# Shaping a minibinder for a GH18 domain

The target is a GH18 domain-containing protein, from the family that includes many chitinases. Its binding site is built mostly from loops, with contributions from strands and a helix, and mixes aromatic side chains with charged ones.

Target sequence: MKRYLSLLMLIPLLIAACNGYAQSRNSTRRPFKVYGFIVYGGYIKNGERVNANYEDLQIYLAHLGIAKYDLIYENKMLDYPAGNKENGSVNYHKMDSLSARAAREPDIPVSLDLEGWKRFDTLKTPQRMLEAIGAFKKNNKASLVGLYATVPQNTYGYDDKISRYDKVNKAYSQVAAAVDYFSPSLYNYKTTDSLLWKKSAVYSIGACKKYNYPAKKILPYLTPEISINKTTSLLTYSEMMFRLQTLYDLGADGCLIWTSSGTRDNKGNKIYIDENEGWLKAVKDFIARHS

Starting binder, 81 residues with three helices: MRINIDDYGEEDEEYIEENKKKLKEFLKELEEIEKTGNTEKSIEMLLYIIHYMERPVFYDDEEIKELKKEVIKKLDELEKQ

Here is the predicted structure of the unmutated complex.
């Protein structure tokens, strides 16, 4: 009779030890780093608009935990002989200047935006992308360099033929080896439907992992902007929170937020961001949860 | 990474027409590739044209929506060969 009491007392102790170990493993919070390229008119403070240039807005956003990144648009990197953007060539003097500037702040990730070349020309365009990365890195070994929506390619949201991108993504394997982080485009393409957005996120983050560089960060591009029927609106709190939580659950290490310089409100005025509501409150809350 | 420029009025219209002009040029290029009988190159160009039509500038454009259906059907037929 007493032999079974000793076994019964060991079972609760063993369960408690297993639960403690499992809880320790499952309670590990991964860092989630939010970067922003936010080009709006300013912010709301005490119910009032505060005008801010880009630099002042980035200082404000830094106080919310949103770091800056160095976004370099294509025309800053390429020359266009005869004005043809599809046949642009790397300007090495421009790249030397850009890379030297970036080297002064090596903790700021660099994102190169190269969209003029035919991305599905798998014999030529991957090599042009490698040339651009190499030109930037020639005199800058410190900055982390990524390419906007290149590895993997932009799918423009989800459809049931999304696997057609697998071949072109594979043709970019050398570009995937050359970038320091992956930054697929996960903007709000075509629809506000969060489940369709999630399906595209599953594909794109899966494509990052398929390159098999587990030490490289996955930093998808997000935007708070939805453009449907020539009208632009902003994500709600719940829509942005769903996207942030989904990226985290899929194993992303953070995100790069982008906004259009051309976005205006319904009166034609620049947007003013508000940390107490909408998408920016969701970002602020998510950063606090995972900092 | 230009998502939209729908706030710019006439500049928006010029941007839309520029993109439609490029799309027409790609469709002409596809026709030339098809004349060569190179199925692999034709499939590559069809995939690029479909990808190009996914640009936000073409959202809610009924002409482009119908064209996209036609191009996808052509691609499906070639992939079955």
């Amino acid at each position: 009779m007493k032999r079974y009491l000793s076994l019964l007392m060991l079972i609760p102790l063993l369960i408690a030890a297993c639960n403690g170990y499992a809880q320790s493993r499952n309670s590990t919070r991964r860092p989630f780093k939010v970067y922003g390229f936010i080009v709006y008119g300013g912010y709301i403070k005490n119910g009032e608009r505060v005008n801010a240039n880009y630099e002042d807005l980035q200082i404000y956003l830094a106080h919310l935990g949103i770091a800056k990144y160095d976004l370099i648009y294509e025309n800053k990197m390429l020359d266009y002989p005869a004005g043809n953007k599809e046949n642009g060539s790397v300007n090495y003097h421009k790249m030397d200047s850009l890379s030297a500037r970036a080297a002064r702040e090596p903790d700021i990730p660099v994102s190169l935006d190269l969209e003029g070349w035919k991305r599905f020309d798998t014999l030529k365009t991957p090599q042009r992308m490698l040339e651009a990365i190499g030109a930037f890195k020639k005199n800058n070994k410190a900055s982390l360099v990524g390419l906007y929506a290149t590895v993997p390619q932009n799918t423009y949201g989800y459809d049931d033929k999304i696997s057609r991108y697998d071949k072109v993504n594979k043709a970019y394997s050398q570009v995937a080896a050359a970038v320091d982080y992956f930054s697929p485009s996960l903007y709000n393409y075509k629809t506000t439907d969060s489940l369709l957005w999630k399906k595209s996120a599953v594909y794109s983050i899966g494509a990052c992992k398929k390159y098999n560089y587990p030490a490289k960060k996955i930093l998808p591009y997000l935007t708070p902007e939805i453009s449907i029927n020539k009208t632009t609106s902003l994500l709600t709190y719940s829509e942005m929170m769903f996207r942030l939580q989904t990226l985290y659950d899929l194993g992303a290490d953070g995100c790069l937020i982008w906004t259009s310089s051309g976005t205006r409100d319904n009166k034609g005025n620049k947007i003013y961001i508000d940390e107490n509501e909408g998408w920016l409150k969701a970002v602020k809350d998510f950063i606090a949860r995972h900092s | 990474m230009r998502i939209n420029i729908d706030d710019y009025g006439e500049e928006d219209e010029e941007y839309i027409e520029e993109n439609k002009k490029k799309l027409k040029e790609f469709l002409k290029e596809l026709e030339e590739i098809e004349k060569t009988g190179n199925t692999e190159k034709s499939i590559e160009m069809l995939l690029y044209i479909i990808h190009y039509m996914e640009r936000p500038v073409f959202y809610d454009d009924e002409e482009i929506k119908e064209l996209k259906k036609e191009v996808i059907k052509k691609l499906d037929e070639l992939e079955k060969q």

All structures and binding outcomes here are computed, not measured. Each candidate makes several replacements in the parent, the best binder so far, so its outcome belongs to the whole set.

## The helices and neighboring loops

The first candidate combines Asn4Glu, Asp76Glu and Glu79Gln. In the parent, Asn4 hydrogen-bonds to target Thr232, while both acids form salt bridges with target Arg164. The predicted effect is strongly negative, and no reliable binding arrangement emerges. Weaker charge pairing with the arginine may contribute.

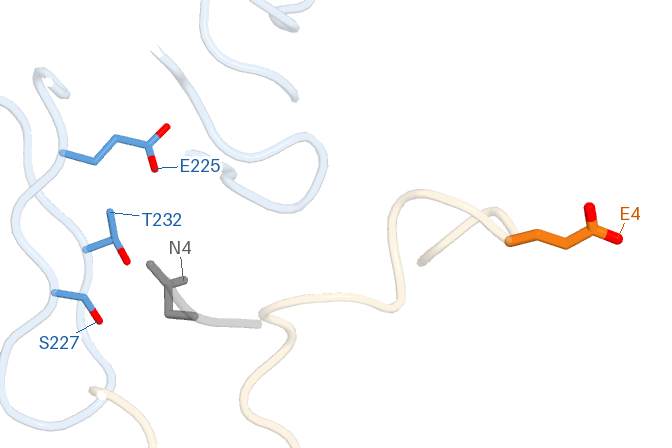
Asn4Glu is shown near target Glu225, Ser227 and Thr232, with the old side chain gray, the new one orange and target residues blue. Here and below, any dashes link polar atoms that lie close in one sampled model; only those that persist from model to model count as bonds in the text.

Tyr48Lys and Pro56Trp replace a tyrosine resting against target Lys118 and Phe120 and a loop proline against target Tyr156 and Tyr189. The prediction is sharply negative, with the binder's placement uncertain. Lysine may be repelled by target Lys118, and tryptophan may crowd the loop.

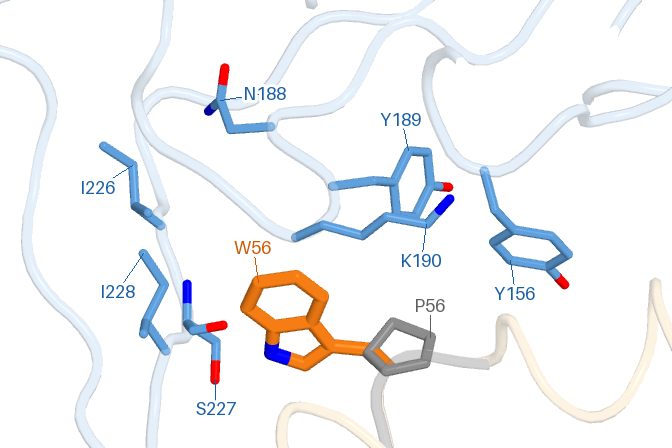
Pro56Trp is shown near target Tyr156, Tyr189 and Lys190.

Glu40Asp, Glu44His and Glu54Leu alter helix 2. Binder Glu40 grazes target Lys167, Glu44 meets target Phe120, and Glu54 lies on target Tyr156, near Asp159 and paired with Lys190. A large negative effect is predicted. No dependable complex results, perhaps because two acids are removed beside a lysine-rich surface.

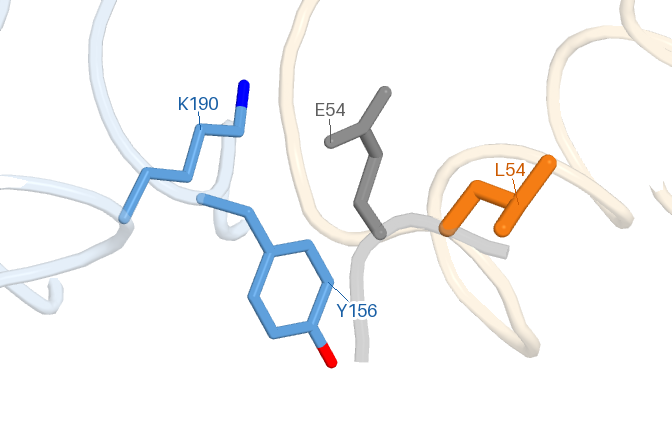
Glu54Leu appears beside target Tyr156 and Lys190.

## The amino terminus and helix 2

Next come Met1Pro, Arg2Gly and Glu54Lys. Binder Met1 occupies a pocket of target Leu71, Asp113, Tyr148, Tyr221 and Trp258, Arg2 has no lasting partner, and Glu54 faces the like charge of target Asp159. The predicted effect is positive, and this candidate becomes the parent.

Pro1 fills the same pocket, with backbone hydrogen bonds to target Tyr148 and Tyr187 in place of Asp113 and Glu115. Gly2 makes only glancing contact. Lys54 stays on target Tyr156, pairs with Asp159 and hydrogen-bonds to Tyr165. Turning repulsion into attraction plausibly helps, as may a more rigid terminus, even though binder Leu75 and Asp76 lose touch with target Arg164.

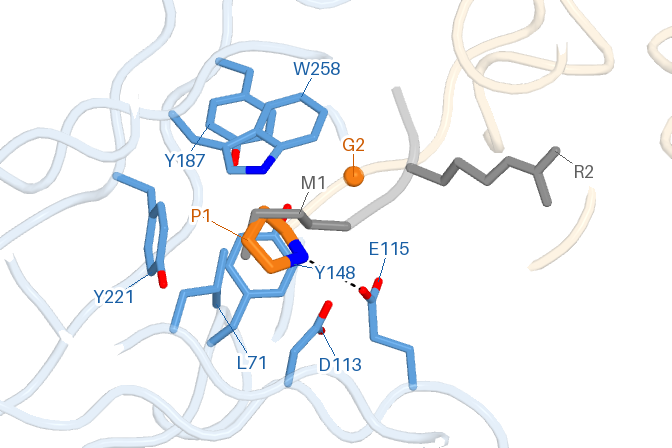
Met1Pro and Arg2Gly are shown among target Leu71, Asp113, Tyr148, Tyr187, Tyr221 and Trp258.

Pro1Ile and Tyr48Val change that pocket residue and the ring lying on target Lys118 and Phe120. The predicted effect is heavily negative. The binder shifts, leaving Ile1 only brushing target Glu115 and Val48 touching Phe120 alone. These branched side chains may fit poorly despite being hydrophobic.

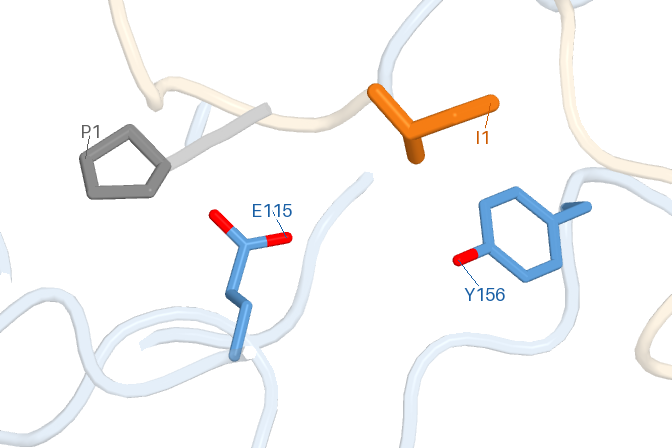
Pro1Ile appears with target Glu115 and Tyr156.

## The edges of the interface

Pro56Lys and Tyr59Phe alter the loop after helix 2, where the proline touches target Tyr156 and Tyr189 and the tyrosine touches target Tyr189 and Lys190. The predicted effect is neutral, so the parent stays. Lys56 finds no steady partner, Phe59 moves to target Lys230, and binder Glu44 gains a hydrogen bond to target Thr122. The original loop contacts seem dispensable.

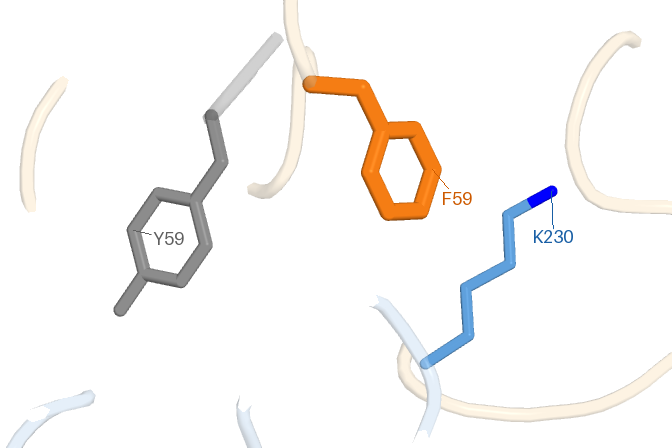
Tyr59Phe is shown beside target Lys230.

Tyr48Phe and Tyr59Trp exchange one ring on target Lys118 and Phe120 and another on target Tyr189 and Lys190. The prediction scarcely changes, and neither is kept. Both new rings retain those partners, suggesting that aromatic surface matters more here than the hydroxyl groups.

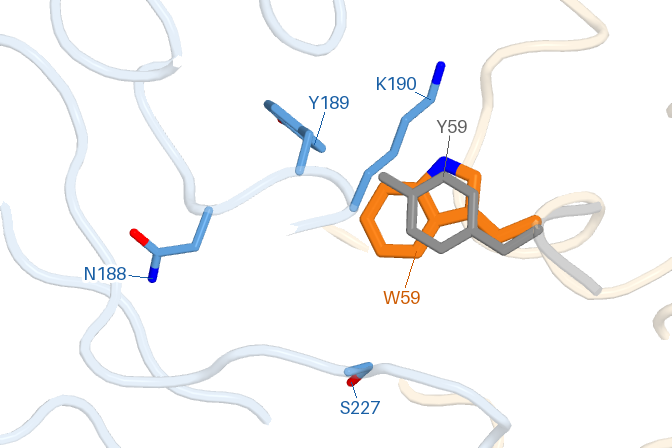
Tyr59Trp appears near target Tyr189 and Lys190.

Asp6Gln, Glu29Asp and Glu44Met replace, respectively, an unengaged loop residue, an acid paired with target Lys118, and one skimming target Phe120 and Lys167. With a neutral predicted effect, the parent stands. Gln6 hydrogen-bonds to target Thr232, Asp29 keeps the salt bridge, and Met44 settles against target Phe120 and Lys167. Why the added contacts bring no gain is unclear.

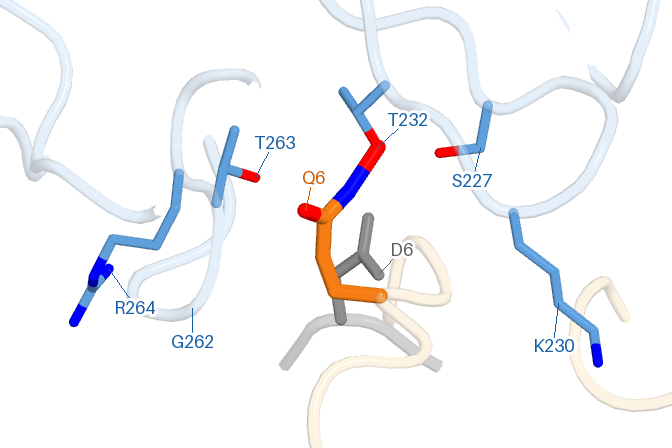
Asp6Gln is shown near target Ser227, Lys230 and Thr232.

## The surface around target Phe120 and Arg164

Leu47Val shortens a side chain touching target Phe120 and Arg164, while Glu79Ile removes an acid paired with that arginine. The computed effect is strongly negative, leaving no trustworthy placement. Lost packing and lost charge pairing could both contribute.

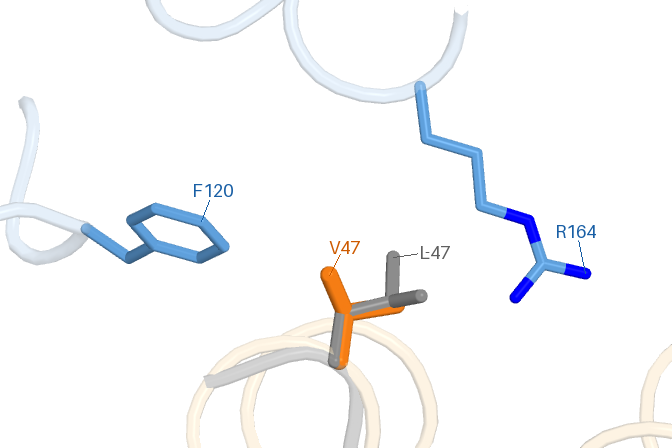
Leu47Val appears with target Phe120 and Arg164.

Leu47Met changes the same leucine, alongside His51Tyr. Binder His51 contacts target Phe120, Tyr156 and Tyr165, hydrogen-bonding to the last. The pair has a positive predicted effect and is carried forward as the new parent.

Met47 keeps the leucine's partners. Tyr51 lies against target Arg119, Phe120, Asn154 and Tyr156 and hydrogen-bonds to Arg119, while binder Pro56 loses its contacts. The larger ring probably fills the space between target loops more fully, although flexible methionine may share the credit.

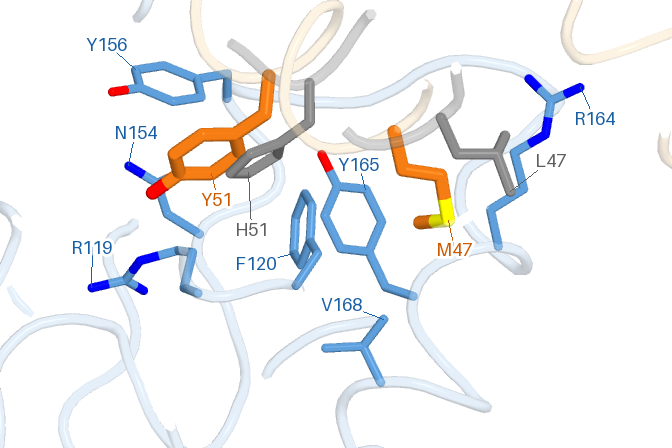
His51Tyr and Leu47Met are shown among target Arg119, Phe120, Asn154, Tyr156 and Arg164.

Tyr51Leu replaces that ring, while Asp76Glu and Glu79Ile change both acids paired with target Arg164. The prediction turns sharply negative, with no clear binding arrangement. Aromatic packing and charge pairing probably suffer together.

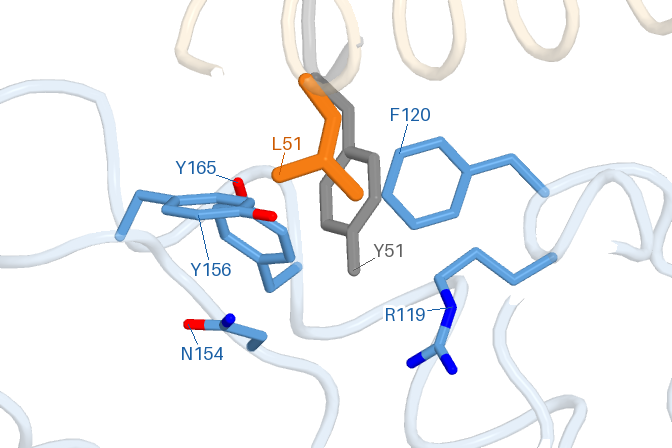
Tyr51Leu appears near target Arg119, Phe120 and Tyr156.

Tyr51Thr changes the same ring, and Lys54Glu restores the starting acid where lysine meets target Tyr156 and Asp159. A large negative effect is predicted, and the complex becomes uncertain. Threonine likely cannot span the ring's space, while glutamate may renew the repulsion.

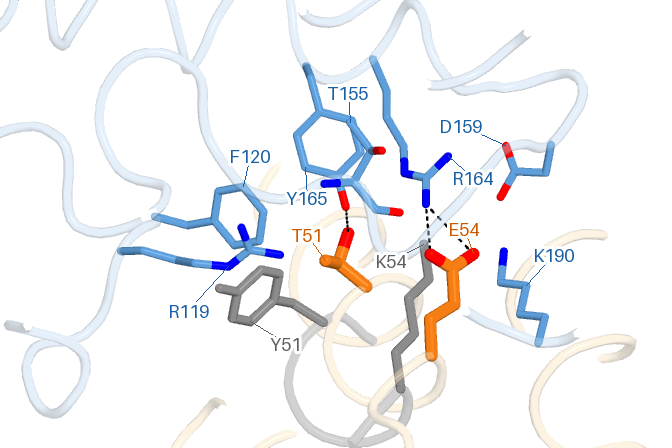
Tyr51Thr and Lys54Glu are shown with target Arg119, Phe120, Asp159 and Lys190.

## Across the three helices

Glu29Leu, Leu75Ala and Glu79Gln affect the helix 1 salt bridge to target Lys118 and two helix 3 contacts with target Arg164. Their predicted effect is strongly negative. The binder cannot be placed reliably, perhaps because two separate charge anchors disappear.

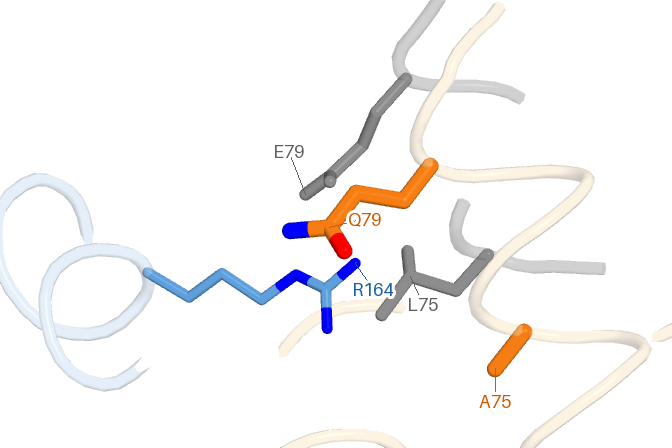
Glu79Gln and Leu75Ala appear beside target Arg164.

Another candidate carries Tyr8Thr, Glu29Pro and Tyr51Glu. Binder Tyr8 has no regular partner, Glu29 pairs with target Lys118, and Tyr51 reaches from target Arg119 to Tyr156. The prediction is deeply negative, without a credible complex. Proline may distort helix 1, and glutamate offers no aromatic face.

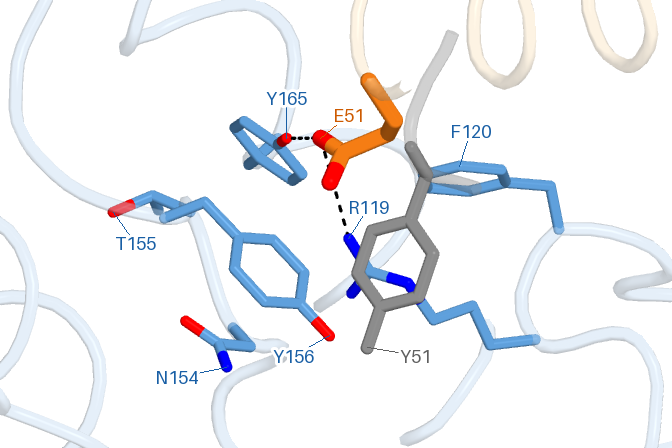
Tyr51Glu is shown near target Arg119, Phe120 and Tyr156.

Lys54Leu and Tyr59Val replace the lysine on target Tyr156 and Asp159 and the ring on target Lys190. The predicted effect is large and negative, and the new contacts are uncertain. Leucine may suit these charged surroundings less well than either lysine or glutamate, though valine could also be responsible.

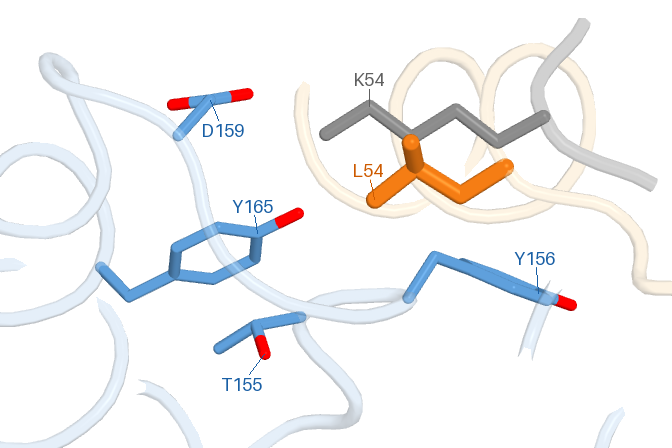
Lys54Leu appears with target Tyr156, Asp159 and Tyr165.

Lys22Asn, Glu44Gln and Tyr51Pro alter a salt bridge to target Glu86, a hydrogen bond to target Thr122, and the ring beside target Phe120. A strongly negative prediction follows, with no settled placement. Proline probably disturbs helix 2 besides removing the ring.

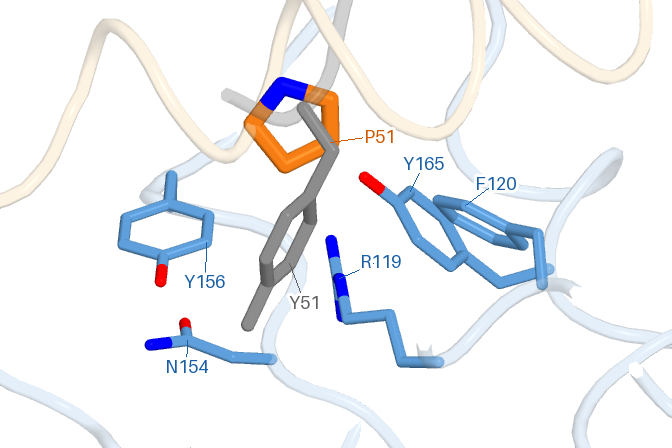
Tyr51Pro is shown among target Arg119, Phe120 and Tyr156.

Phe26Leu trims a side chain resting on target Glu86 and Lys118, and Glu79Lys reverses a charge paired with target Arg164. The computed effect is sharply negative, leaving the binder's position in doubt. Repulsion from the arginine is a plausible cause, as is reduced packing.

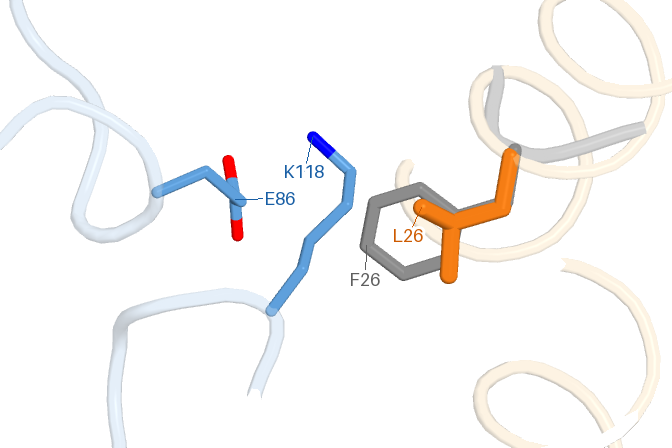
Phe26Leu appears beside target Glu86 and Lys118.

## The interface as a whole

The best design carries Met1Pro, Arg2Gly, Leu47Met, His51Tyr and Glu54Lys, whose combined predicted effect relative to the start is strongly positive.

Its sequence: PGINIDDYGEEDEEYIEENKKKLKEFLKELEEIEKTGNTEKSIEMLMYIIYYMKRPVFYDDEEIKELKKEVIKKLDELEKQ

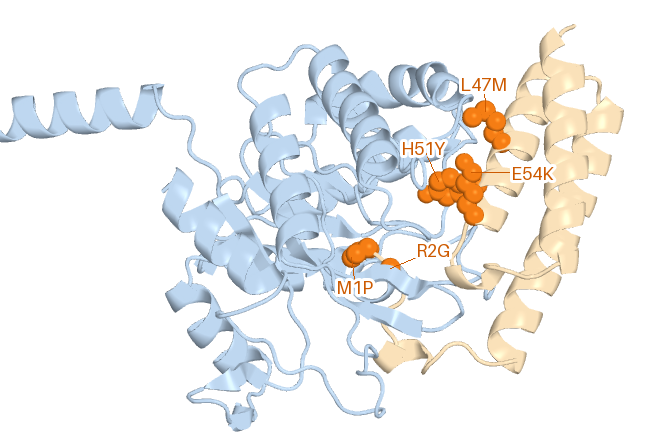
The whole complex shows the target in pale blue and the binder in pale orange, with side chains that differ from the start as orange spheres.

The predictions favor proline at binder position 1, followed by glycine, for the target's aromatic pocket. Along helix 2 they favor methionine at 47 and an aromatic ring at 48 against target Phe120, tyrosine at 51 between target Arg119 and Tyr156, and lysine at 54 opposite target Asp159. On the flanks, they favor keeping binder Lys22, Phe26 and Glu29 against target Glu86 and Lys118, and binder Leu75, Asp76 and Glu79 around target Arg164. Binder positions 6, 44, 56 and 59 tolerate some variation.

No replacement is tested alone, so each preference is an inference. The most consistent predicted liabilities are a nonaromatic residue at 51, loss of the acid at 79 and leucine at 54. The predictions also discourage removing the charge at 29 or placing proline within the helices.